# Nanobody variants against a Sorangium YdhG-like protein

The target was a YdhG-like domain-containing protein from Sorangium.

Target sequence: MSEDPAVAALLSEYPPAAQQLTLRVRKLLLRIIPDVHEHVFPGWRIISFRMGDAQKHQICWLAPQRFGVNLGFEHGAELPDPGGLLTGDAKRARNVHIRSAKDVDVAKIAALVAAAVELRRDR

Starting nanobody, numbered sequentially: QVQLVESGGGLVQPGGSLRLSCAASGFAFDDEDIKLIGWFRQAPGQGLEAVAAINDAFGRIYYADSVKGRFTISRDNSKNTLYLQMNSLRAEDTAVYYCAAAERFGDPYDPGYTYWGQGTLVTVSS

This is the structural model for those sequences.
């Protein structure tokens, strides 16, 4: 996996377990999002993933935490969530709380991400 | 038409407090097209400095290091108003304070916000 200096700089602020979990989910996202564009926002301390070149079409982001990482979806309230992974009561955004390796459920996370990709394609 | 109107600026002594308000019209701060909302300031002879910003989607609030622990950003969506509570004010906080909103994702300190208010002057002087 190619290391991005901005990602490394961000993760260096967090404990090794959080770094490891963030990198595991990051690897999955880079593999499954079509035409993925990754961008670190140091001021927000997140890694953003969008499809294509449009700045306002984010699919999801990773927000490292002291004890893990949150995987966020801007329009998460509109996503099907049969696995019950999404949390939060914001108007639109939802998060998946990843606190250990067992929380990295590849099939369930990939299904959420695929749904988010389809939501953005529908405009 | 979109408009941001700041209020609450004025003259205050060091150690004092002020609360700035920014009323938005023509859009809602919680509109899906509004990605960031925040406060900037410009001291005499200086460039723009981001003071504080909110992005609900990320679950994070930004503060400049110079204001952490002294300033608090907040908002009331029912009043479509953004606030900046400024405590323990110092002479170096003297500036014109601007409310801004962005339709694009970016770092909170990126001055490329879409909409800007006219500014409100804060003077901290003995």
């Amino acid at each position: 996996m190619s290391e991005d200096p901005a990602v490394a700089a961000l993760l260096s602020e967090y404990p090794p377990a959080a770094q490891q979990l963030t990198l595991r989910v990051r690897k999955l996202l880079l593999r499954i999002i079509p035409d993925v564009h990754e961008h670190v926002f140091p001021g927000w301390r997140i890694i953003s993933f969008r499809m294509g070149d449009a700045q306002k079409h984010q699919i999801c982001w990773l927000a490292p935490q002291r004890f893990g990482v949150n995987l966020g979806f801007e329009h998460g309230a509109e996503l099907p969530d049969p696995g019950g992974l999404l949390t939060g009561d914001a108007k639109r955004a939802r998060n998946v709380h990843i606190r250990s390796a067992k929380d990295v459920d590849v099939a369930k996370i990939a299904a959420l991400v695929a749904a988010a990709v389809e939501l953005r394609r529908d405009r | 038409q979109v408009q941001l109107v700041e209020s609450g600026g004025g003259l205050v002594q060091p150690g004092g407090s002020l609360r700035l308000s920014c009323a938005a019209s023509g859009f809602a701060f919680d509109d899906e097209d509004i990605k960031l909302i925040g406060w900037f300031r410009q001291a005499p002879g200086q460039g723009l400095e981001a003071v504080a910003a909110i992005n609900d989607a990320f679950g994070r609030i930004y503060y400049a290091d110079s204001v952490k622990g002294r300033f608090t950003i907040s908002r009331d969506n029912s009043k479509n108003t953004l606030y900046l509570q400024m405590n323990s004010l110092r002479a170096e906080d003297t500036a014109v304070y601007y409310c801004a909103a962005a339709e694009r994702f970016g770092d909170p300190y990126d001055p490329g916000y879409t909409y800007w208010g006219q500014g409100t002057l804060v003077t901290v002087s003995s």

All structures and outcomes below are a model's predictions, unverified by measurement.

## Design 1: D30W and D31F

With D30W and D31F, the binder was predicted to bind less avidly than its parent, the starting sequence. In CDR1, Asp30 had formed a salt bridge with target Lys91 and a backbone hydrogen bond to target Arg92. Trp30 made no lasting contact, although Phe31 settled against Lys91. Aromatic packing may have been a poor substitute for the charge pair. Both edits were dropped.

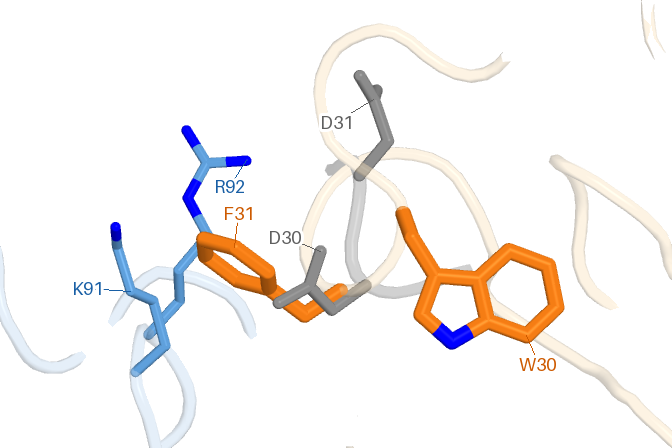
D30W and D31F near target Lys91 and Arg92, with old side chains gray, new ones orange and target residues blue. The close-ups each come from a single predicted structure, whose polar contacts are dashed; the discussion ignores those that don't recur across predictions.

## Design 2: F105L

For F105L, the computed binding call was an improvement on the parent sequence. Phe105 in CDR3 had touched target Phe41, Gln58 and Glu74, whereas leucine kept only Phe41. The smaller side chain may have fitted more easily, but the contacts alone did not explain the gain. F105L was carried forward.

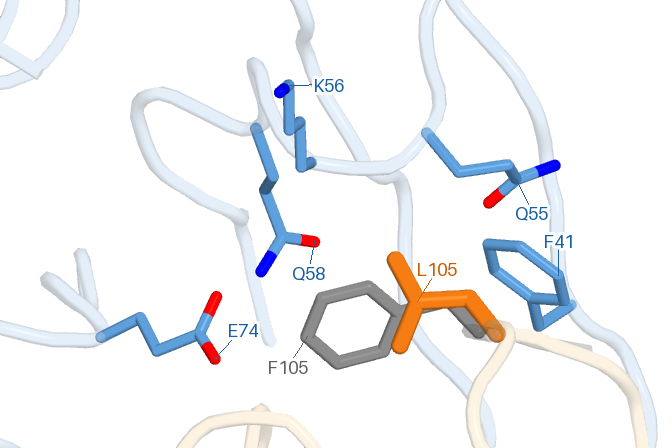
F105L with target Phe41, Gln58 and Glu74.

## Design 3: Y109H

The binder with Y109H was predicted to underperform the parent sequence. Tyr109 in CDR3 had rested on target Gly43 and hydrogen-bonded to its backbone. Histidine did neither, perhaps for lack of reach, and binder Glu32 came near the like-charged target Glu78. Tyrosine stayed.

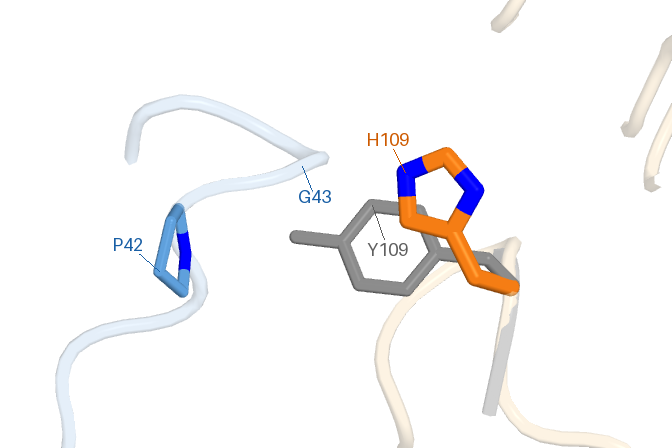
Y109H beside target Pro42 and Gly43.

## Design 4: K35Y, Y62V and Y109V

Together, K35Y, Y62V and Y109V were a large loss for predicted binding. In the parent sequence, Lys35 in CDR1 had paired with target Glu74, Tyr62 in CDR2 had lain against target Trp44, and Tyr109 had held target Gly43. The variant could not be placed reliably, so its contacts and each edit's share were unknown. None was kept.

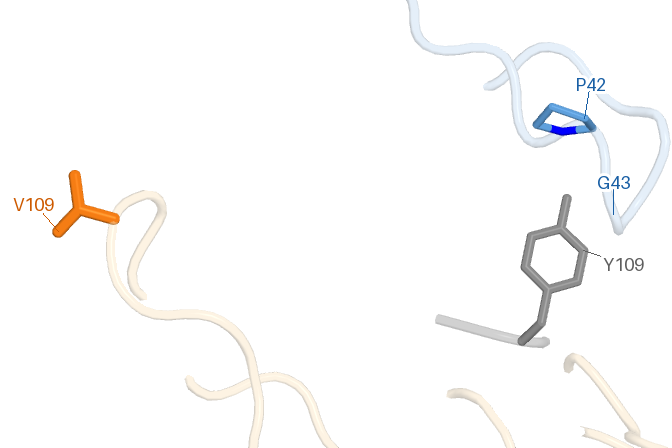
Y109V, overlaid on the parent's pose, with target Pro42 and Gly43.

## Design 5: A57V and R60W

In the A57V and R60W variant, modelled recognition was poorer than in the parent sequence. In CDR2, Val57 kept alanine's contact with target Glu74 and added target Trp61. Trp60 still touched target Trp44, but lost arginine's hydrogen bond to that backbone and its contact with target Ile46. Binder Phe58 also left target Phe41 and Gln58, suggesting that added bulk disturbed the loop. Both edits were discarded.

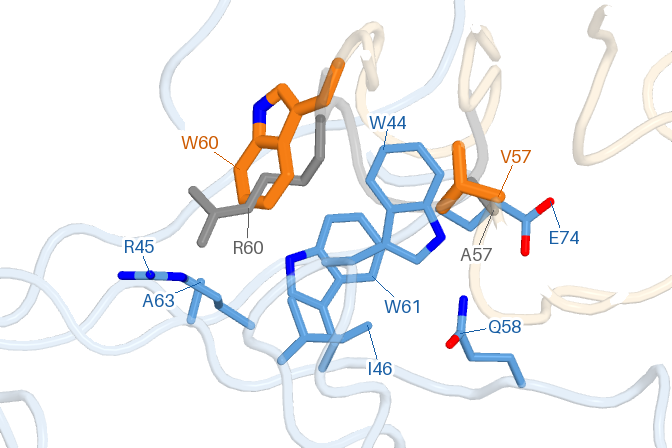
A57V and R60W among target Trp44, Ile46, Trp61 and Glu74.

## Design 6: D107R

The D107R mutant was expected to bind far less avidly than the parent sequence. Asp107 in CDR3 had sat against target Phe41 and hydrogen-bonded to the target Gly43 backbone. No dependable complex emerged with arginine, whose long, positive side chain probably could not replace a hydrogen-bond acceptor. Aspartate stayed.

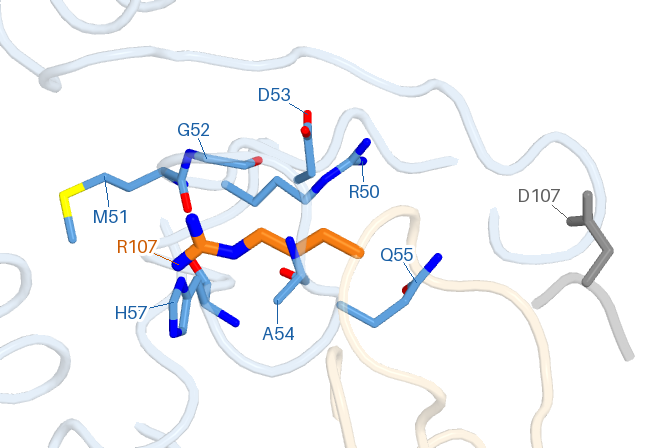
D107R, overlaid on the parent's pose, with target residues including Arg50, Asp53 and Gln55.

## Design 7: Y62M

With Y62M, the binder was predicted to hold the target less tightly than the parent sequence did. Both side chains touched target Trp44, so the contacts left the loss unexplained. A flat ring may have suited the indole better than a flexible chain. Tyr62 was retained.

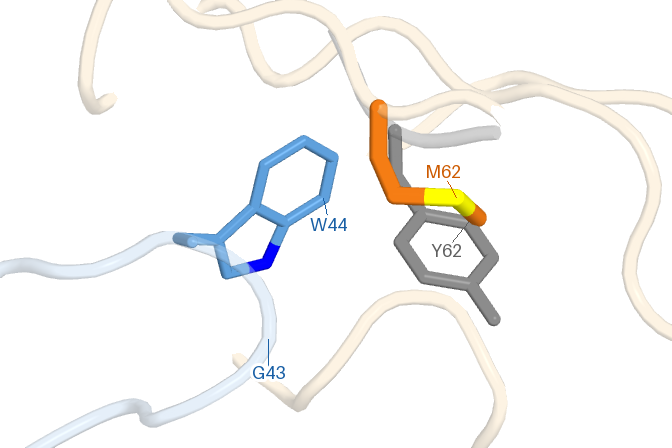
Y62M beside target Gly43 and Trp44.

## Design 8: D107V

For D107V, the computed call was much weaker binding than the parent sequence. The variant had no reliable placement. Valine's side chain cannot hydrogen-bond, so losing aspartate's link to target Gly43 was a plausible cause. The edit was dropped.

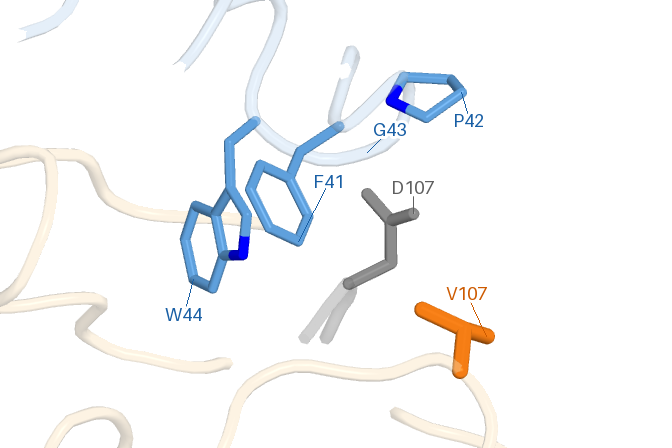
D107V, overlaid on the parent's pose, with target Phe41 through Trp44.

## Design 9: A102S, R104E and G106R

The binder with A102S, R104E and G106R was predicted to outbind the parent sequence. Its CDR3 contacts offered no clear reason: position 102 still had no stable partner, 104 still grazed target Gln55, and 106 still hydrogen-bonded through its own backbone to target Trp44. No edit could be credited alone, and all three were carried forward.

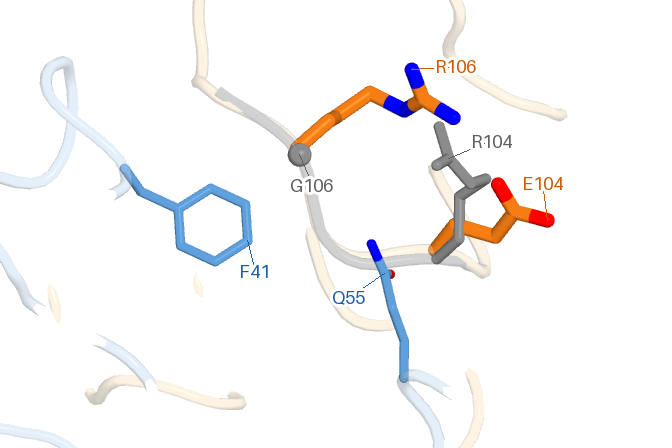
G106R and R104E with target Phe41 and Gln55.

## Design 10: D30W and N55L

D30W with N55L was a loss for predicted binding. Trp30 kept the backbone hydrogen bond to target Arg92 but gave up the salt bridge to target Lys91. In CDR2, Leu55 touched target Trp44 as asparagine had, while binder Phe58 shifted from target Phe41, Trp44 and Ile46 to Gly72 and Ala93. Either change could have been costly, and neither edit was kept.

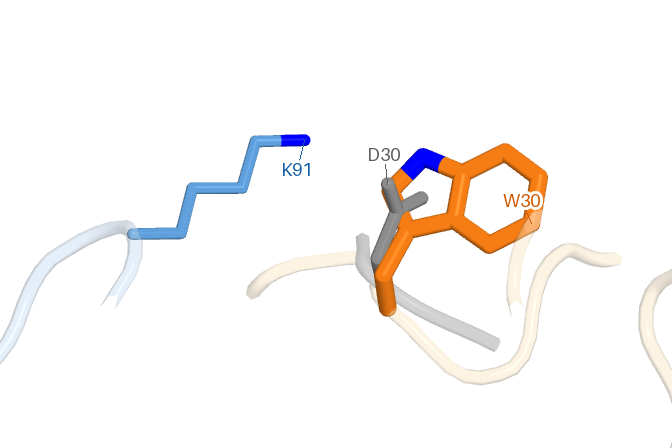
D30W beside target Lys91.

## Design 11: E32Y, L105V and D107F

In the E32Y, L105V and D107F variant, modelled recognition was far poorer than in the parent sequence. Tyr32 in CDR1 traded a salt bridge with target Arg123 for packing and hydrogen bonds with target Glu78 and Arg123. Val105 preserved leucine's contacts. Phe107 met target Pro42 instead of Phe41, and both it and binder Tyr109 lacked the hydrogen bond to target Gly43. Earlier results made position 107 the likeliest cause, though it was not isolated here. All were dropped.

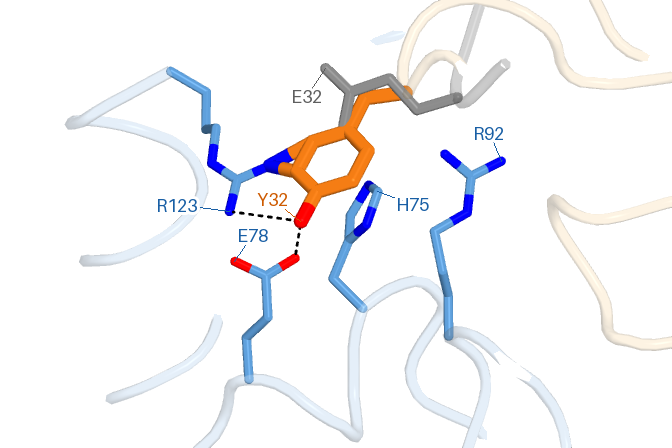
E32Y among target His75, Glu78, Arg92 and Arg123.

## Design 12: D107E

The D107E mutant was expected to bind about as well as the parent sequence. Glutamate reproduced both the contact with target Phe41 and the hydrogen bond to target Gly43, suggesting that the carboxylate mattered more than exact length. Asp107 remained.

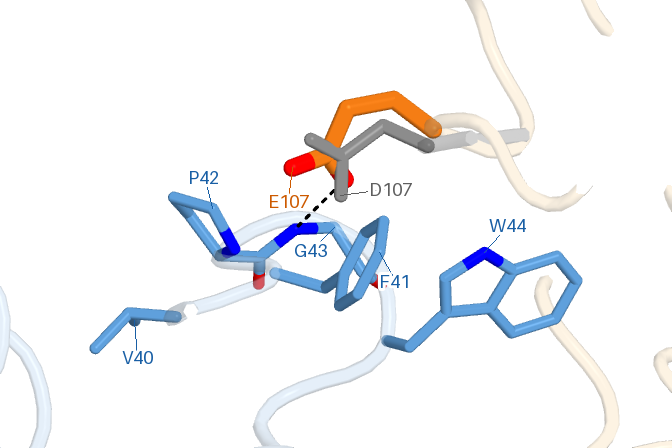
D107E beside target Val40 through Trp44.

## Design 13: A53M and D107V

With A53M and D107V, predicted binding fell far below that of the parent sequence. Met53 in CDR2 touched target Trp44, as alanine had. Val107 only brushed target Phe41, Pro42 and Trp44, and neither it nor binder Tyr109 hydrogen-bonded to target Gly43. D107V had been very costly alone, so the effect of A53M was unclear. Neither was kept.

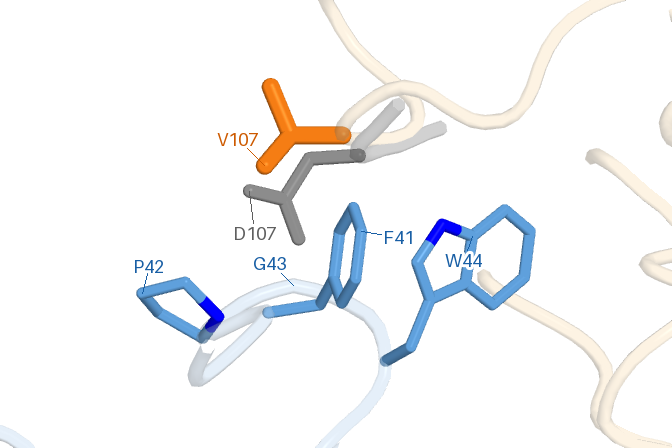
D107V with target Phe41, Pro42, Gly43 and Trp44.

## Design 14: D107T

For D107T, the computed binding call was far weaker than for the parent sequence. Threonine only skimmed the target, and the hydrogen bonds from binder positions 107 and 109 to target Gly43 again disappeared. A hydroxyl on a short, branched side chain apparently could not replace the carboxylate. Aspartate stayed.

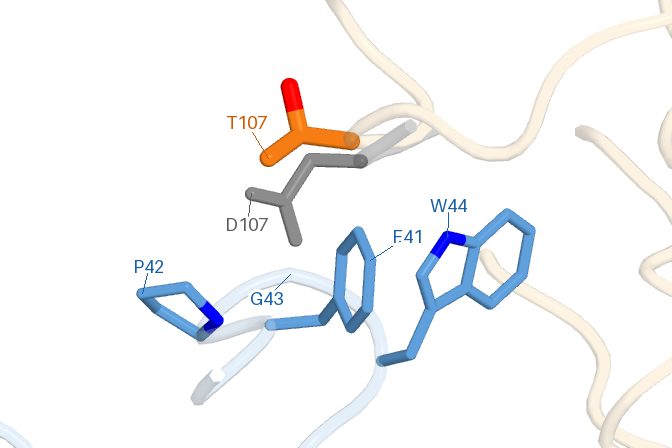
D107T near target Phe41 through Trp44.

## Design 15: D31S

The binder with D31S was predicted to roughly match the parent sequence. Asp31 had scarcely reached target Arg92, while Ser31 hydrogen-bonded to it through the binder backbone. The new bond brought no evident benefit, and the edit was not adopted.

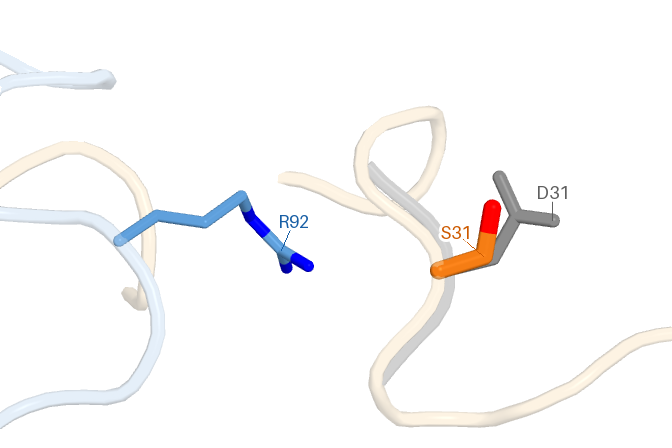
D31S beside target Arg92.

## Design 16: N55S and G59D

N55S with G59D was a gain for predicted binding. In CDR2, Ser55 maintained contact with target Trp44. Where Gly59 had lacked a stable partner, Asp59 lay against target Trp61 and Ala93 and hydrogen-bonded to target Asn95. Binder Asp56 gained a salt bridge with target Arg92, and binder Ala57 a backbone hydrogen bond to target Gln58, although binder Phe58 left target Ser48. The wider polar network plausibly helped, but neither edit was tested alone. Both were kept.

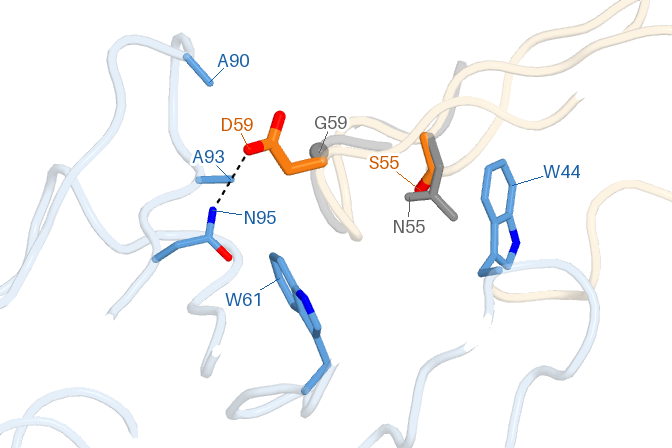
G59D and N55S with target Trp44, Trp61, Ala93 and Asn95.

## The resulting sequence

Design 16 was the best overall, carrying N55S, G59D, A102S, R104E, F105L and G106R. It had a confidently modelled interface and was predicted to bind far better than the start.

Final sequence: QVQLVESGGGLVQPGGSLRLSCAASGFAFDDEDIKLIGWFRQAPGQGLEAVAAISDAFDRIYYADSVKGRFTISRDNSKNTLYLQMNSLRAEDTAVYYCAASEELRDPYDPGYTYWGQGTLVTVSS

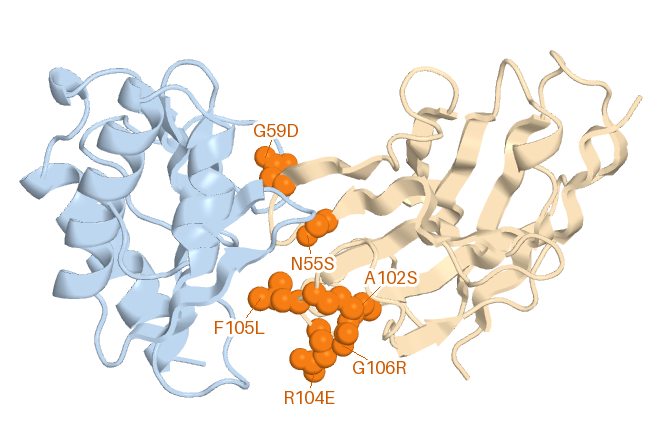
The final complex, with the target pale blue, the binder pale orange and side chains differing from the start as orange spheres.

## What this target wants from a binder

The predictions favored a binder gathered around target Phe41, Gly43 and Trp44. The clearest preference was for a carboxylate at binder position 107, either aspartate or glutamate, with Tyr109 also engaging the Gly43 backbone. On the binder, tyrosine was preferred to methionine at 62, and leucine to phenylalanine at 105. Binder Leu36, Phe58 and Pro108 also contacted target Trp44 but were never varied.

Combined edits gave less direct support for binder Ser55, Asp59 and Arg60, for the Ser102, Glu104 and Arg106 set, and for binder Asp30 and Lys35 opposite target Lys91 and Glu74. The predictions disfavored histidine at binder position 109, combinations that traded salt bridges for aromatic rings, and, most strongly, arginine, valine or threonine at 107.